# Side-chain swaps in a minibinder for an S4 domain protein

The target is an RNA-binding S4 domain-containing protein from Bursaphelenchus.

Target sequence: MSRSFLSNLFLPQTSKFRYYAKEVEFSVPKEITIKVPSRRLDTVLKRTSNIGTTALEKSLSRGLIRVNYEVFNKKSYNVEPGDIIELWLAPLQDNVDLAKVHNVEVVDYEIKPDNYHILVQVDKELVVQNWRREEV

Starting binder: MKKSKEEILEAGRRVVELLEEAIASGVEEYEEPRAELKKAVEAGDIEKAKEAVKEVLNVYLAASKPNQKIEMAAIKFGQYVKANQ

A model of the two together, with the target as the first chain:
Amino acid sequence: MSRSFLSNLFLPQTSKFRYYAKEVEFSVPKEITIKVPSRRLDTVLKRTSNIGTTALEKSLSRGLIRVNYEVFNKKSYNVEPGDIIELWLAPLQDNVDLAKVHNVEVVDYEIKPDNYHILVQVDKELVVQNWRREEV
Amino acid sequence: MKKSKEEILEAGRRVVELLEEAIASGVEEYEEPRAELKKAVEAGDIEKAKEAVKEVLNVYLAASKPNQKIEMAAIKFGQYVKANQ
Repeated sequence: MSRSFLSNLFLPQTSKFRYYAKEVEFSVPKEITIKVPSRRLDTVLKRTSNIGTTALEKSLSRGLIRVNYEVFNKKSYNVEPGDIIELWLAPLQDNVDLAKVHNVEVVDYEIKPDNYHILVQVDKELVVQNWRREEV
Repeated sequence: MKKSKEEILEAGRRVVELLEEAIASGVEEYEEPRAELKKAVEAGDIEKAKEAVKEVLNVYLAASKPNQKIEMAAIKFGQYVKANQ
């Protein structure tokens, strides 16, 4: 009897579907080639965002940077094709279960005589599940 | 960069694969959106696939065992659809 009454099941499903669907508008990442002296994580993050060295070091120490979905603190890590790099920015104002991240996907790179040409896809404010929120 | 219909459908198939793995591990809540997504992708129906992926994201947010690969695959599908517009 109660399992066949759809109002309770419909209400929770409708609320969750409407909320996430309204909050997540898919952005188109920008595909760019950066020309950099190294493939280091810190170099890539500084070139793809406006973060300075001090703010980057703080973000690393606070666990705000993930590589391939794991918190990562080695700024000298050389990125590889397929790597997903996230810099956590802020929770969404109206839903702390979601957050904005600066997202960089490493597509490929070429070694040049004096530098690297790294092809990346950048989304400066991608909305994802708030992975810092899970610690609460 | 604009994405072709085939690239969009391939991204949708990747989401289906990850959902099938999650269902096999016990996350039954994905079964309905997985079935809808698979049907839409096989039919080449991008609009129905888009609706199914939004439901995937809603189930993901409520899941007891979140799998960030599913979230990112679903987001990538949505970005490919947007880029085709």

Every structure and binding effect here is a model's prediction, presumably plausible but never measured.

## 1. p.Gln79Glu

Binder Gln79 hydrogen-bonds to target Asp123 and the Ser27 backbone, and touches Pro29. Can glutamate stand in?

Result: The swap is predicted to be very harmful. No reliable binding arrangement emerges, probably because glutamate loses the amide's hydrogen-bond donor and repels Asp123.

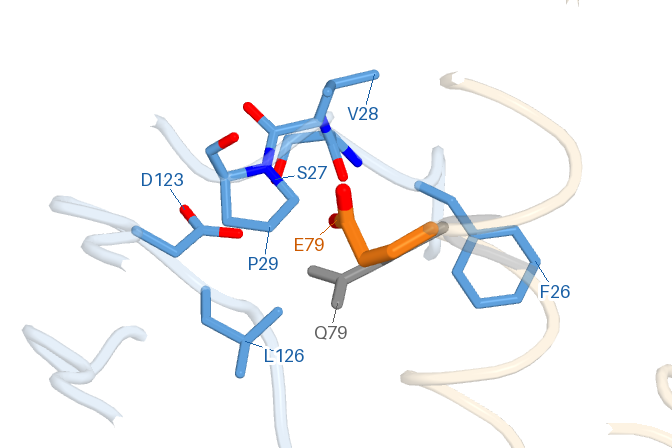
p.Gln79Glu overlaid on the baseline pose near target Ser27 and Asp123, with the old side chain gray, the new orange and target residues blue. These views use one predicted model apiece and draw its polar contacts as dashes; the text goes by what most predictions agree on, which may be fewer bonds.

## 2. p.Leu57Val/p.Ala83Leu

Binder Leu57 rests against target Tyr20 and Phe26, and Ala83 against target Val28. What if the first shrinks and the second grows?

Result: This pair is predicted to be harmful. The binder cannot be placed with confidence, and neither swap can be singled out.

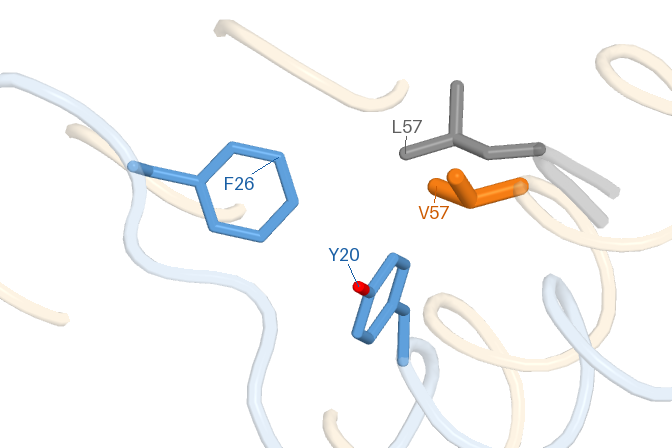
p.Leu57Val beside target Tyr20 and Phe26.

## 3. p.Met72Tyr

Met72, on binder helix 4, touches target Tyr69. How does an aromatic ring fare here?

Result: Tyrosine is predicted to be helpful, and this mutant becomes the baseline. Tyr72 keeps the Tyr69 contact, reaches target Ile84 and Val128, and hydrogen-bonds to Glu86. A ring with a polar tip seems to suit this partly greasy, partly charged patch.

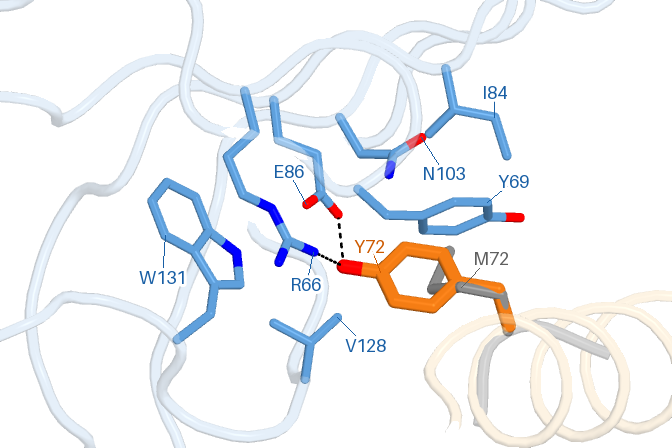
p.Met72Tyr among target Tyr69, Ile84, Glu86 and Val128.

## 4. p.Leu61Ile/p.Lys82Leu

Binder Leu61 contacts target Tyr19, Leu98 and Gln129, while Lys82 touches target Val28 and forms a salt bridge with Glu25. What do isoleucine and leucine do in their places?

Result: Together they are predicted to be strongly harmful. The binder shifts, Ile61 meets target Lys16 instead, and Leu82 has no lasting partner. Altered branching or the lost charge could be responsible.

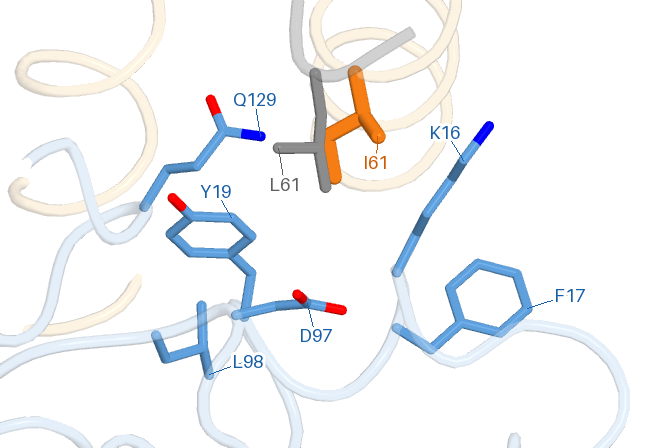
p.Leu61Ile with target Lys16, Tyr19, Leu98 and Gln129.

## 5. p.Leu57Tyr/p.Gly78Leu

Binder Leu57 now sits against target Tyr19, Tyr20 and Phe26, and binder Gly78 just grazes Phe26. Is there room for larger residues?

Result: The mutant is predicted to be harmful. Leu78 reaches Phe26, but the binder moves and Tyr57 retains only Tyr20. The added bulk may fit poorly against these rings.

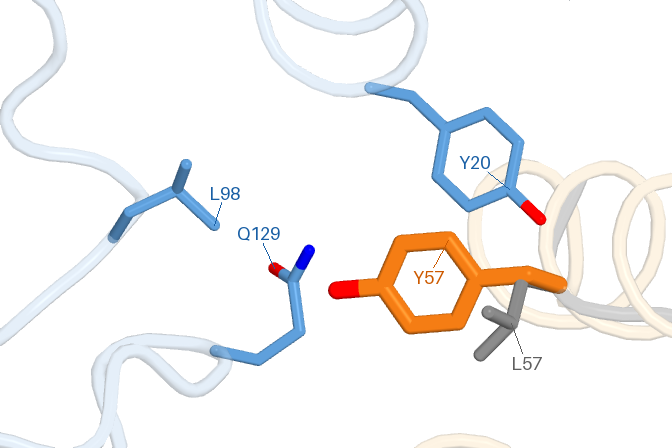
p.Leu57Tyr near target Tyr20, with the old binder overlaid on the new pose.

## 6. p.Leu57Tyr/p.Tyr60Val

Leu57 contacts those same three target rings, and binder Tyr60 hydrogen-bonds to target Gln129. What if tyrosine at 57 comes with valine at 60?

Result: This combination is also predicted to be harmful. In a shifted pose, Tyr57 touches target Val24 and Val60 makes no steady contact. Both Tyr57 mutants lose aromatic partners, which hints that leucine fits better, though neither isolates the swap.

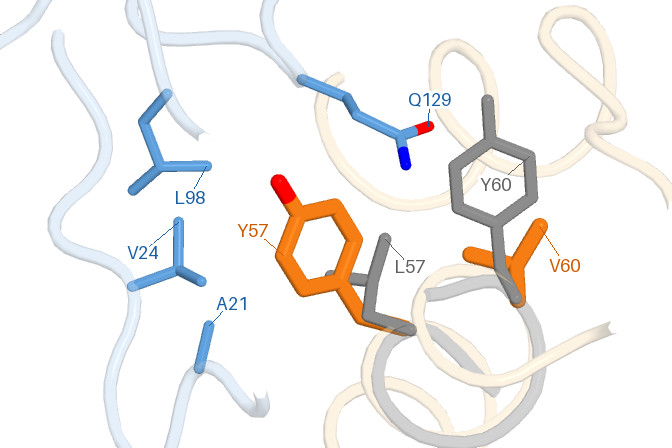
p.Leu57Tyr/p.Tyr60Val near target Val24 and Gln129, with the old binder overlaid on the new pose.

## 7. p.Gln68Tyr

Gln68, on binder helix 4, hydrogen-bonds to target Arg66 and touches Tyr69. What does tyrosine change?

Result: The prediction is that it is helpful, so it joins the baseline. Tyr68 keeps both interactions and also lies against Arg66, plausibly because a flat ring offers arginine more surface. Nearby, binder Tyr72 moves its hydrogen bond from target Glu86 to Glu105.

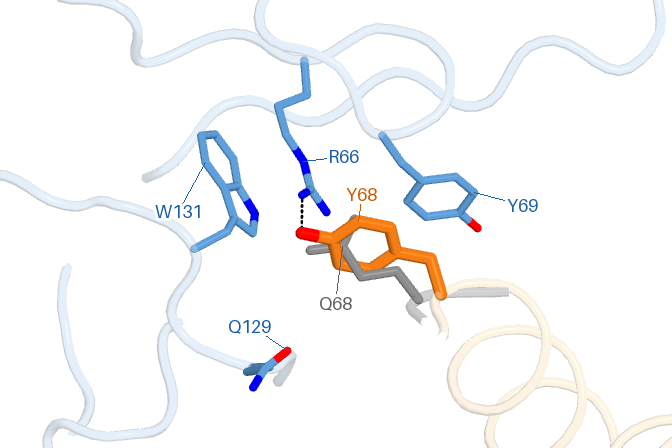
p.Gln68Tyr beside target Arg66, Tyr69 and Trp131.

## 8. p.Glu71Arg/p.Ala83Leu

Binder Glu71 hydrogen-bonds to target Tyr19 and the Gln129 backbone, and Ala83 touches target Val28. What follows from reversing one residue's charge and enlarging the other?

Result: The swaps are predicted to be very harmful, leaving no trustworthy pose. Arginine may disrupt Glu71's hydrogen bonds, but Leu83 also appears in mutant 2 and could share the blame.

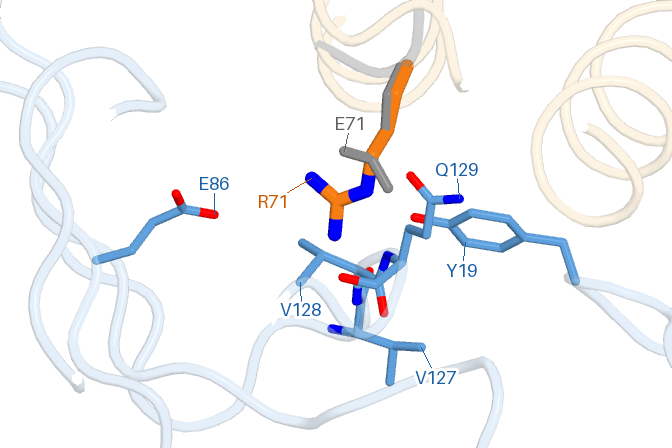
p.Glu71Arg overlaid on the baseline pose near target Tyr19, Val128 and Gln129.

## 9. p.Asn58Glu

Asn58, on binder helix 3, touches target Arg18 and hydrogen-bonds to the Tyr19 backbone. Does a negative charge suit this spot?

Result: Glutamate is predicted to be severely harmful. It forms a salt bridge with Arg18, but the backbone bond disappears, and binder Leu57 loses target Phe26. The short amide's bond may position the helix in a way the charge pair cannot.

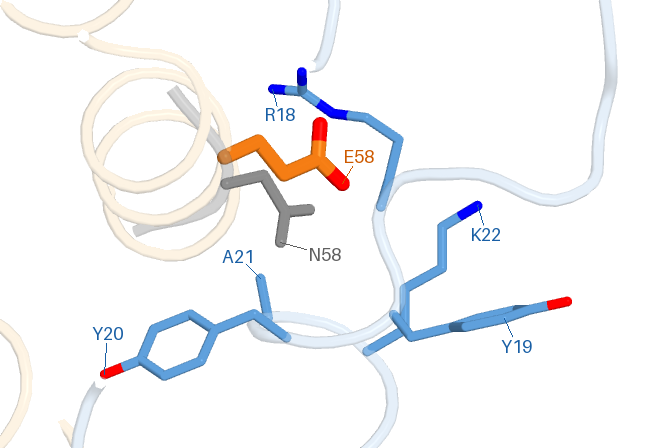
p.Asn58Glu next to target Arg18 and Tyr19.

## 10. p.Pro33Val/p.Tyr60Leu

Pro33, in binder helix 2, has no steady target contact. Binder Tyr60 touches target Tyr19 and hydrogen-bonds to Gln129. How do valine and leucine compare?

Result: The pair is predicted to be helpful, and both swaps carry forward. Val33 has no steady partner either and Leu60 only brushes Gln129, so their own contacts do not explain the gain. Removing proline may steady helix 2, or a smaller residue 60 may let neighbors settle: binder Tyr68 gains target Trp131, while losing its hydrogen bond to Arg66.

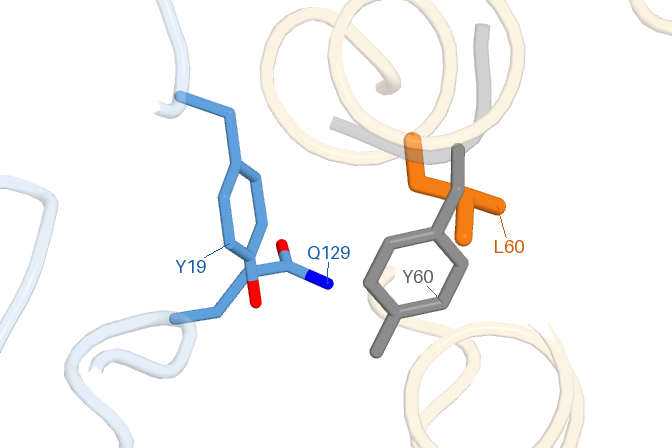
p.Tyr60Leu beside target Tyr19 and Gln129.

## 11. p.Met1Phe/p.Glu71Tyr

Binder Met1 grazes target Glu31, while Glu71 bonds to target Tyr19 and the Gln129 backbone. What happens with rings at both positions?

Result: A very harmful effect is predicted. Phe1 gains target Val28, Pro29 and Gln121, but Tyr71 loses Tyr19, and binder Tyr72 leaves target Ile84 and Glu105. Those losses may outweigh the new packing, though the swaps are not tested separately.

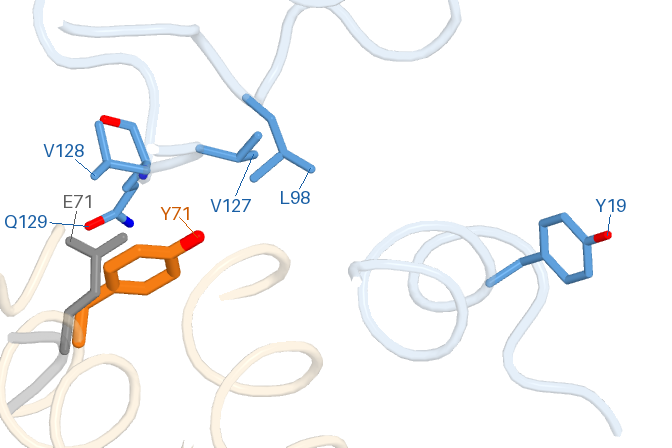
p.Glu71Tyr with target Tyr19, Val128 and Gln129.

## 12. p.Tyr68Gln

Binder Tyr68 now lies against target Arg66, Tyr69 and Trp131. Does the original glutamine serve in this setting?

Result: Going back is predicted to be harmful. Gln68 retains only Tyr69, supporting the idea that the ring's breadth matters.

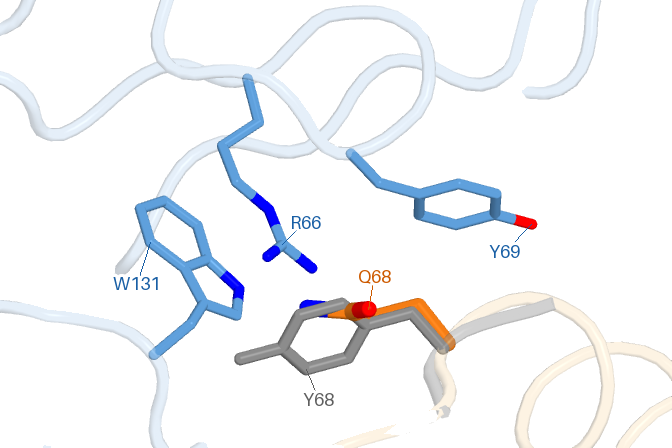
p.Tyr68Gln among target Arg66, Tyr69 and Trp131.

## 13. p.Leu61Pro

Leu61, on binder helix 3, nestles among target Tyr19, Asp97, Leu98 and Gln129. Can proline fill that space?

Result: Proline is predicted to be highly harmful. Of the four partners, only Tyr19 remains. Proline probably lacks leucine's reach and may also strain the helix.

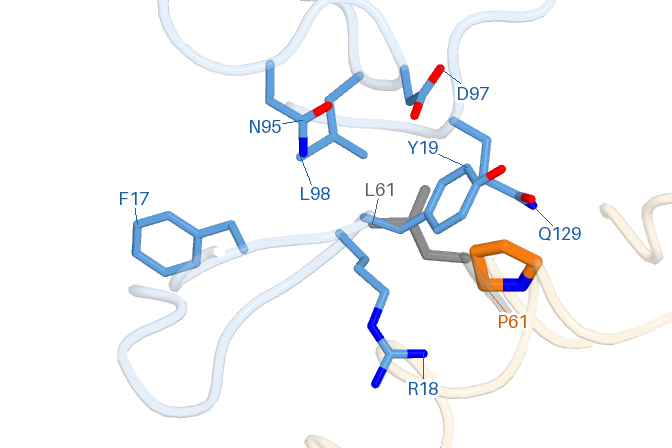
p.Leu61Pro with target Tyr19, Asp97, Leu98 and Gln129.

## 14. p.Lys76Gln/p.Lys82Met

Binder Lys76 forms a salt bridge with target Glu105 and a hydrogen bond with Gln121. Binder Lys82 lies along target Phe26 and Val28. What if both become neutral?

Result: This mutant is predicted to be very harmful. Gln76 keeps just a hydrogen bond to Glu105, and binder residues 82 and 83 both lose Val28. Weaker charge pairing and reduced packing could each contribute.

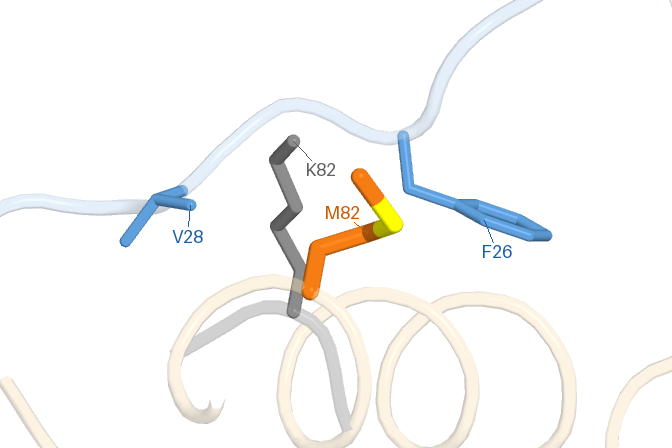
p.Lys82Met beside target Phe26 and Val28.

## 15. p.Pro66Glu/p.Tyr68Ile

Pro66, in a binder loop, skims target Gln129, while Tyr68 spans target Arg66, Tyr69 and Trp131. How do glutamate and isoleucine fare?

Result: They are predicted to be strongly harmful, and no dependable complex emerges. Losing the ring is one plausible cause, and a floppier loop is another.

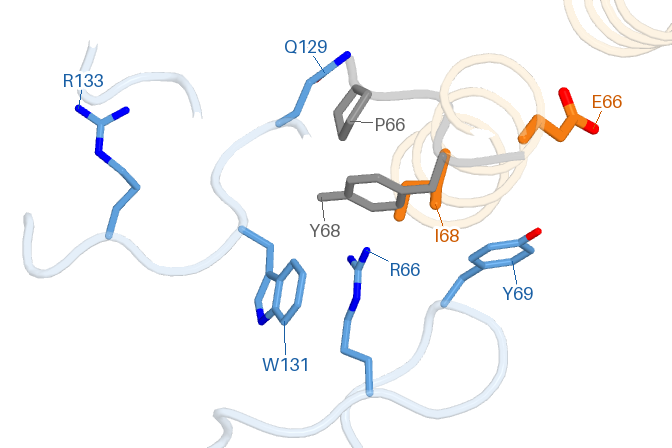
p.Pro66Glu/p.Tyr68Ile near target Arg66, Tyr69, Gln129 and Trp131.

## 16. p.Tyr68Leu

Can leucine take over binder Tyr68's contacts with target Arg66, Tyr69 and Trp131?

Result: On its own, this swap is predicted to be very harmful. Leu68 touches only Tyr69, and binder Tyr72 trades target Ile84 and Glu105 for Arg66 and Glu86. Hydrophobicity alone apparently cannot replace tyrosine's shape.

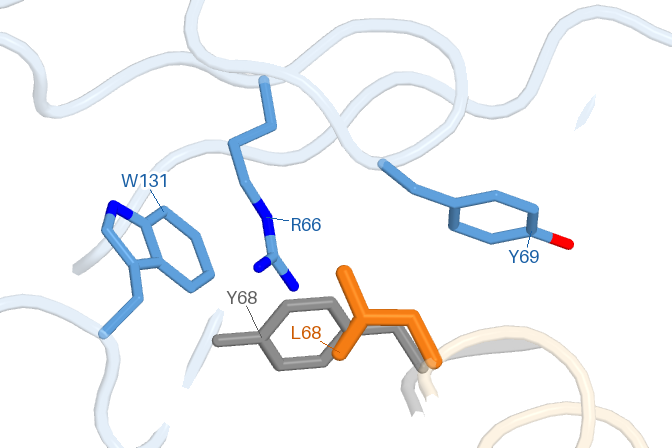
p.Tyr68Leu among target Arg66, Tyr69 and Trp131.

## What this target wants

The best design is mutant 10, which carries p.Pro33Val/p.Tyr60Leu/p.Gln68Tyr/p.Met72Tyr. Together these swaps are predicted to be very helpful relative to the start, and the modelled interface is confident.

Final binder: MKKSKEEILEAGRRVVELLEEAIASGVEEYEEVRAELKKAVEAGDIEKAKEAVKEVLNVLLAASKPNYKIEYAAIKFGQYVKANQ

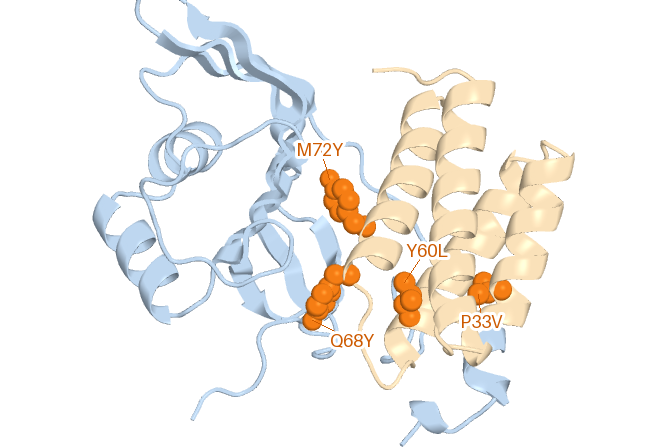
The final complex, with the target pale blue, the binder pale orange and the changed side chains as orange spheres.

Binder helices 3 and 4 carry the interface. The predictions most clearly favor two tyrosines on helix 4: one at 68, against target Arg66, Tyr69 and Trp131, and one at 72, against target Tyr69, Ile84 and Glu105. They also favor neutral amides at 58 and 79, hydrogen-bonding to the target's Tyr19 backbone and to Ser27 and Asp123, respectively. Leucine suits position 61, against target Tyr19 and Leu98.

Evidence from paired swaps is less certain. It favors keeping binder Leu57 against the target's aromatic rings, Glu71 bonded to target Tyr19, Lys76 paired with target Glu105, and Lys82 and a small Ala83 beside target Val28. Binder Val33 and Leu60 are supported only together.

The predictions argue against glutamate at 58 or 79, proline at 61, and glutamine or aliphatic side chains at 68. Here a new salt bridge or extra packing appears to be a poor trade when it costs contacts with target Tyr19.